The binder, a nanobody, covers a helical surface of the flagellar biosynthesis regulatory protein FlaF, where isoleucines, a valine and a tryptophan lie among polar and charged side chains. All structures and outcomes here are model predictions, and experiments might show something different.

Target sequence: MYQFSYAEIMEDGVADAKDRERQALTRSIELLTLARQEEGYTRQAIEALFYTRRVWIRLIEDLKQPENQLDAELRANLISIAIWILKECDRIRKRQSTNFQGIIDVTTIIRDGLK

Starting nanobody: EVQLLESGGGLVQAGDSLRLSCAASGRTSSVYIMGWFRQAPGKEREFVAAINLSSGKTYYADSVKGRFTISRDNAKNTVYLQMNSLKPEDTAIYYCAAGEYNVNLEEIIKYFFDYWGQGTQVTVSS

Co-folded model of the target and the binder:
């Protein structure tokens, strides 16, 4: 089944908190994809990692709120994934990893699960 | 640190079964996932199977579903890979792996392994 998301069409209208999170994850994926295509440690890579960290820190903050309605097991899983993302970004920044694709793949899967 | 010790590899004929074991030692209280990868000569290392030790959920590469089973010893930090109906294409070095991240999603679990064993050779002759 083709999953065409109306989120792109609805960007002009009123978006709820989940739509804003999906858009932020999409932007992270876009920036990381551009950074992956550039060889070496570039300005694009620094910007992509910085943005990606900010998005995932925000997600952790939302998952920790007492009012969060997500299942407890799912929240714990997402927090663990977020921590991995932050550490992987840090490893790339320190030139200890080049694993942009791993961050992209994980972020894509999580974004698609938030629909 | 976590150390992983594989055992059980060997030479078998197509259609045979073989059971691999992996014992984890060291700081094992932080290990959430364990699994198996394999690497054939001249090929990239590929995911085979994983188990989340907290949830008990298991995950398999498509190429081994229905033939391989991953399991855990409840009293030990040991996981097993039961390999049935072995094919020459299963010939590889099999690596045990472990990770400290609580992941329960089949599509991404393979990215979360931090610790690796030395590998054990499995050879399946025709």
């Amino acid at each position: 089944m083709y999953q065409f998301s109306y989120a792109e069409i609805m960007e002009d209208g009123v978006a709820d908190a989940k739509d804003r999170e999906r858009q932020a994850l999409t932007r992270s994926i876009e920036l990381l994809t551009l950074a992956r295509q550039e060889e070496g440690y570039t300005r694009q890579a620094i910007e992509a990692l910085f943005y990606t960290r900010r998005v995932w820190i925000r997600l952790i903050e939302d998952l920790k709120q007492p009012e969060n309605q997500l299942d407890a097991e799912l929240r714990a899983n997402l927090i663990s994934i977020a921590i991995w993302i932050l550490k992987e970004c840090d490893r790339i920044r320190k030139r200890q990893s080049t694993n942009f694709q791993g961050i992209i793949d994980v972020t894509t899967i999580i974004r698609d699960g938030l629909k | 640190e976590v150390q992983l010790l594989e055992s059980g590899g060997g030479l078998v004929q197509a259609g045979d079964s073989l059971r691999l074991s992996c014992a984890a030692s060291g700081r094992t209280s932080s290990v959430y996932i364990m699994g198996w990868f394999r690497q054939a000569p001249g090929k990239e290392r590929e995911f085979v199977a994983a188990i989340n030790l907290s949830s008990g959920k298991t995950y398999y590469a498509d190429s081994v579903k229905g033939r391989f089973t991953i399991s855990r010893d409840n009293a030990k930090n040991t996981v097993y890979l039961q390999m049935n109906s072995l094919k020459p294409e299963d010939t590889a070095i099999y690596y045990c792996a472990a990770g400290e991240y609580n992941v329960n999603l089949e599509e991404i679990i393979k990215y979360f392994f931090d610790y690796w064993g030395q590998g054990t050779q499995v050879t399946v002759s025709s």

Numbering runs sequentially along each chain rather than following an antibody scheme. Every replacement falls in the binder's CDR3 loop and is made on the incumbent, the best design so far.

## Design 1

Problem: The binder's N104 makes a backbone hydrogen bond to target N77, and its F112 rests against target I81, W84 and V106. What does N104H/F112S do?

Solution: The design ranks far lower, with no reliable pose. Serine may cover those hydrophobic residues poorly, but either replacement could be responsible.

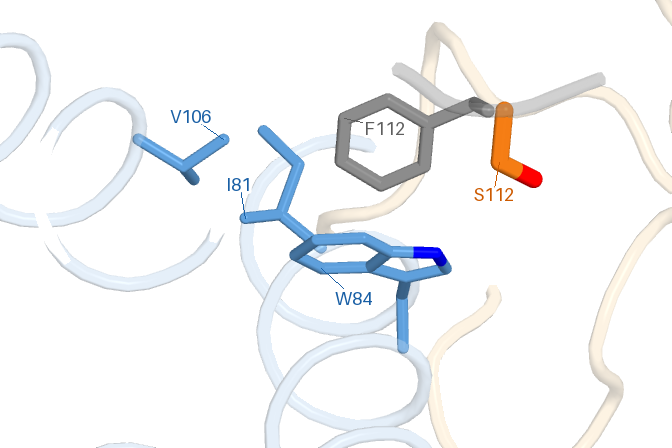
F112S on the earlier pose near I81, W84 and V106, with the old side chain gray, the new one orange and target residues blue. Here and below, any dashes link polar atoms that lie close in one sampled model; a bond that most other predictions lack is treated as absent in the text.

## Design 2

Problem: Binder E107 lies against target I109. How does the nonpolar E107I fare?

Solution: Predicted binding is reduced, and placement becomes uncertain. Glutamate's carbons may already supply the packing while its charge faces water.

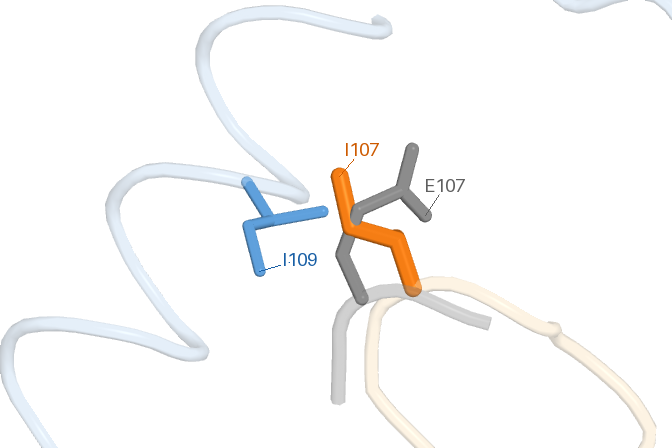
E107I beside target I109.

## Design 3

Problem: Binder V103 only grazes target N77 and I81. What follows from V103Y?

Solution: It is predicted to be very harmful. No dependable pose emerges, perhaps because the ring crowds the target helix.

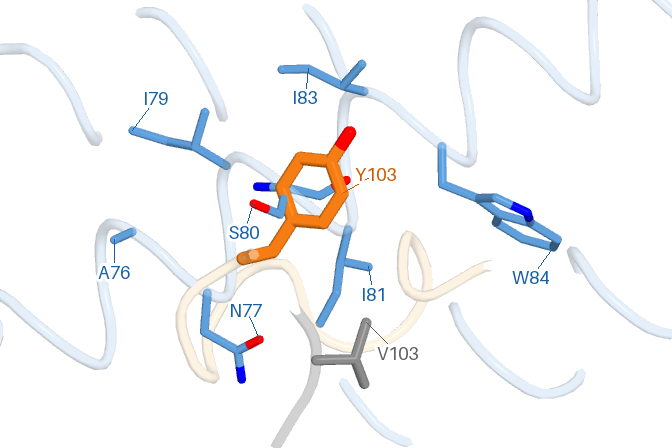
V103Y on the earlier pose, near target N77, S80, I81 and W84.

## Design 4

Problem: F112V keeps the binder hydrophobic where it meets target I81, W84 and V106. How does it compare?

Solution: Predicted affinity decreases sharply, and the binder finds no convincing position. In this loop, valine may be too short to span the three.

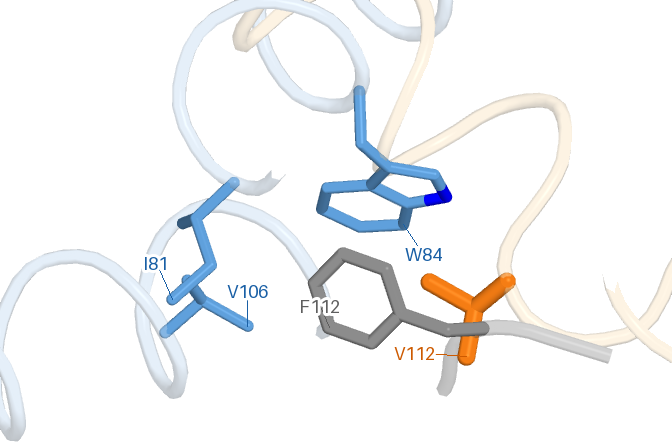
F112V against target I81, W84 and V106 in the earlier pose.

## Design 5

Problem: F112Y adds a hydroxyl to the binder ring facing target I81, W84 and V106. What is the effect?

Solution: The modelled interface deteriorates badly, leaving no trustworthy pose. The hydroxyl may lack room or a polar partner.

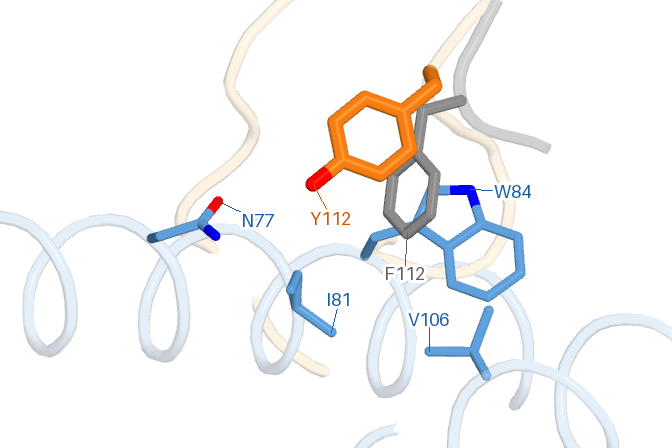
F112Y overlaid on the earlier pose, by target N77, I81, W84 and V106.

## Design 6

Problem: Binder L105 brushes target N77 and I81. What happens with L105P, which restricts the backbone?

Solution: The design ranks higher and becomes the incumbent. P105 just reaches target I109, while binder N104 loses its bond to N77, I108 its packing on I81, and Y111 its packing on V106. These contacts do not explain the gain.

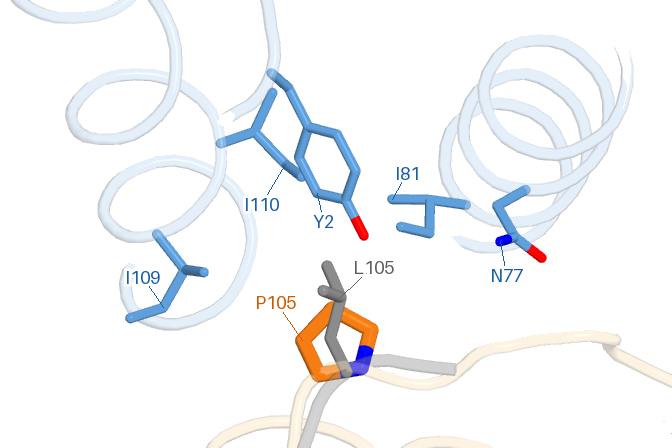
L105P near target N77, I81, I109 and I110.

## Design 7

Problem: Binder Y101 leans on target S80, I83 and W84. Binder Y111 meets target W84, G102 and D105, hydrogen bonding to W84 through backbone and also to D105. How does Y101F/Y111W perform?

Solution: Predicted binding is greatly reduced, with no settled pose. Both hydroxyls vanish and one ring grows, so the cause cannot be isolated.

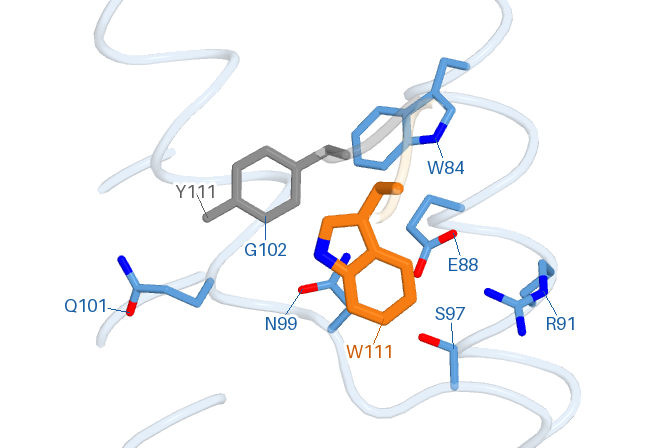
Y111W set on the earlier pose, near target W84, R91 and G102.

## Design 8

Problem: Binder F112 still contacts target I81, W84 and V106. Where does F112I rank?

Solution: It ranks far below the P105 incumbent and cannot be placed reliably. Here, a branched chain may not reproduce the ring's broad contact.

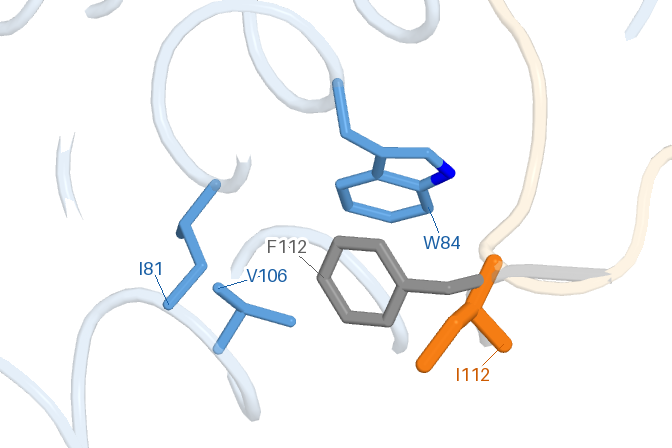
F112I on the earlier pose, facing target I81, W84 and V106.

## Design 9

Problem: Y101H puts a smaller, more polar binder ring where tyrosine meets target S80, I83 and W84. What results?

Solution: Predicted affinity decreases steeply, and the pose is uncertain. Histidine may pack less well in this version of the loop.

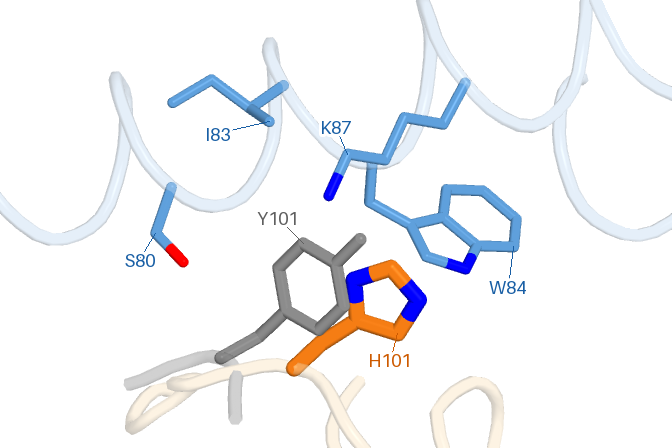
Y101H beside target S80, I83, W84 and K87.

## Design 10

Problem: What does F112N do to the binder's contact with target I81, W84 and V106?

Solution: The replacement is predicted to be strongly harmful, yielding no credible pose. Burying an amide among hydrophobic groups is probably costly.

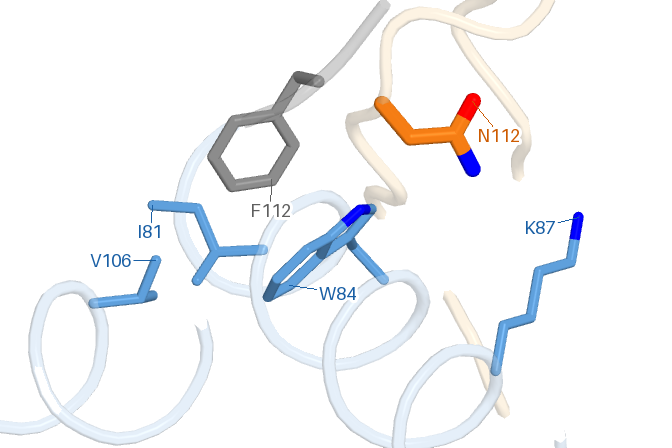
F112N superimposed on the earlier pose, near target I81, W84 and V106.

## Design 11

Problem: Binder N104 now skims target E73 and N77, while F112 covers I81, W84 and V106. How do the charges of N104D/F112K fare?

Solution: The design ranks much lower and has no clear placement. Aspartate might repel E73, or lysine might suit the hydrophobic patch poorly; their effects are inseparable here.

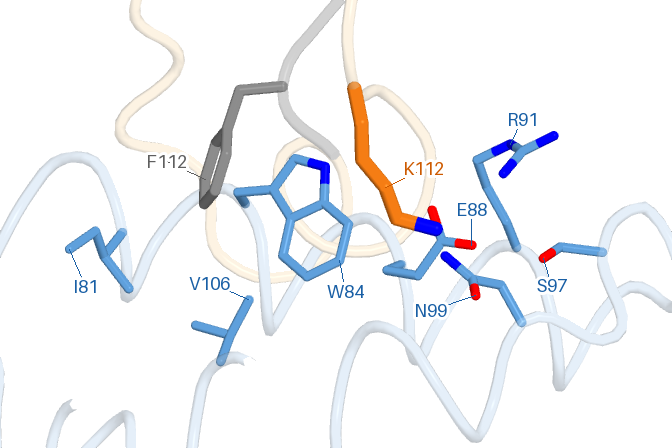
F112K on the earlier pose, with target I81, W84, E88 and V106.

## Design 12

Problem: Binder P105 makes only glancing contact with target I109. What comes of P105I?

Solution: Predicted binding is improved, making this the incumbent. I105 lightly touches target I81, I109 and I110, and binder N104 gains a hydrogen bond to N77. Wider nonpolar reach and that bond may both contribute.

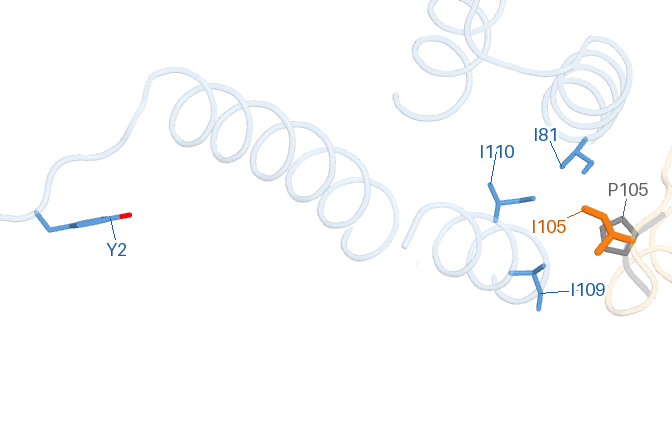
P105I near target I81, I109 and I110.

## Design 13

Problem: Binder Y111 sits against target W84, G102, D105 and V106, keeping its bonds to W84 and D105. What does Y111H change?

Solution: The modelled interface deteriorates severely, with no dependable pose. Histidine may be too short to fill the site and reach D105.

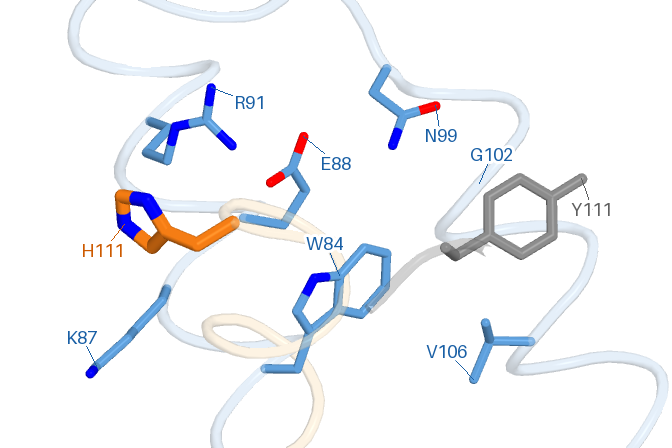
Y111H placed on the earlier pose, near target W84, G102 and V106.

## Design 14

Problem: Binder N102 has a backbone hydrogen bond to target S80, and Y111 spans target W84, G102, D105 and V106. What about N102H/Y111G?

Solution: The design ranks lower. The binder shifts to another pose, where H102 forms backbone-to-backbone bonds with target G113 and K115, and G111 has no lasting contact. Losing tyrosine may release the original grip, though either replacement could contribute.

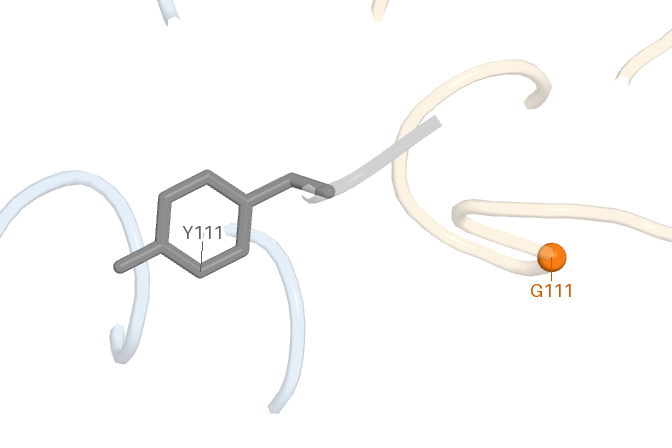
Y111G, with the old binder laid onto the new pose and no target residue close enough to draw.

## Design 15

Problem: In the I105 incumbent, binder Y101 touches target I83 and W84, and F112 touches I81, W84 and V106. How does Y101H/F112I compare?

Solution: The pair is predicted to be helpful and is kept. H101 meets target I83, W84 and K87, while I112 retains only W84. Binder E100 gains a salt bridge to K87, V103 packs against I81, and I105 against N77. Binder N104 loses a hydrogen bond to N77, and Y111 its packing on W84.

Each replacement alone ranks far lower with P105. The loop may resettle when both rings change, but I105 could also be what permits them.

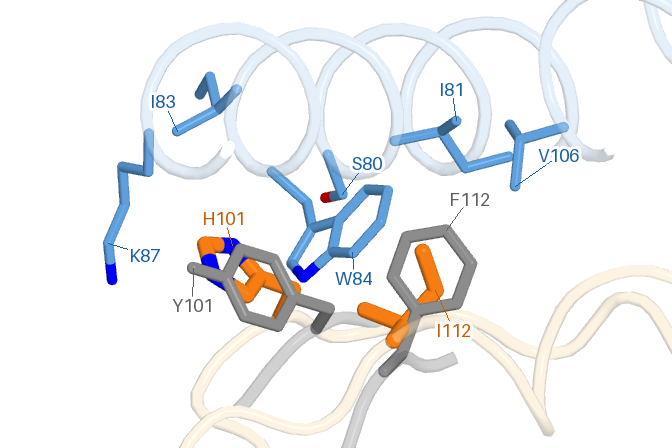
Y101H/F112I among target I81, I83, W84, K87 and V106.

## What the predictions favor

The best design overall carries Y101H/L105I/F112I. It ranks far above the start, and its predicted interface is moderately confident.

Final nanobody: EVQLLESGGGLVQAGDSLRLSCAASGRTSSVYIMGWFRQAPGKEREFVAAINLSSGKTYYADSVKGRFTISRDNAKNTVYLQMNSLKPEDTAIYYCAAGEHNVNIEEIIKYIFDYWGQGTQVTVSS

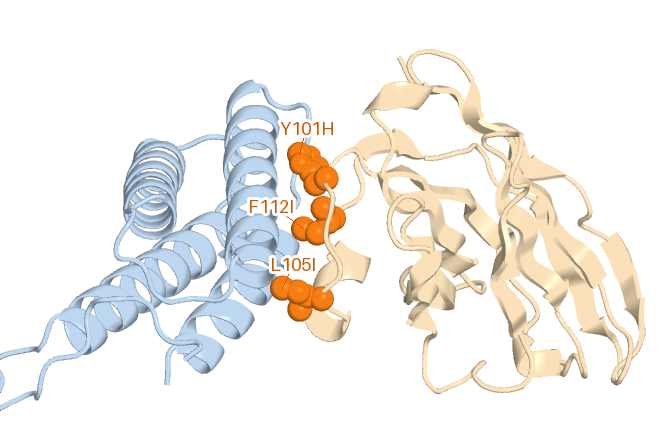
The final complex, with the target pale blue, the binder pale orange and changed side chains as orange spheres.

The predictions favor nonpolar cover for target I81, W84, V106, I109 and I110, supplied by binder V103, I108 and I112, with isoleucine also preferred at binder 105. Tyrosine at binder 111 both packs and hydrogen bonds to target D105, and no design replacing it ranks higher. Binder N104 holds target N77 through a backbone bond, while the acidic E100 pairs with target K87, and D114 with K87 and R91.

On the binder, the predictions argue against a bulky ring at 103, isoleucine in place of E107, and small or polar residues at 112. Positions 101 and 112 are best judged together: they favor tyrosine with phenylalanine or, alongside I105, histidine with isoleucine.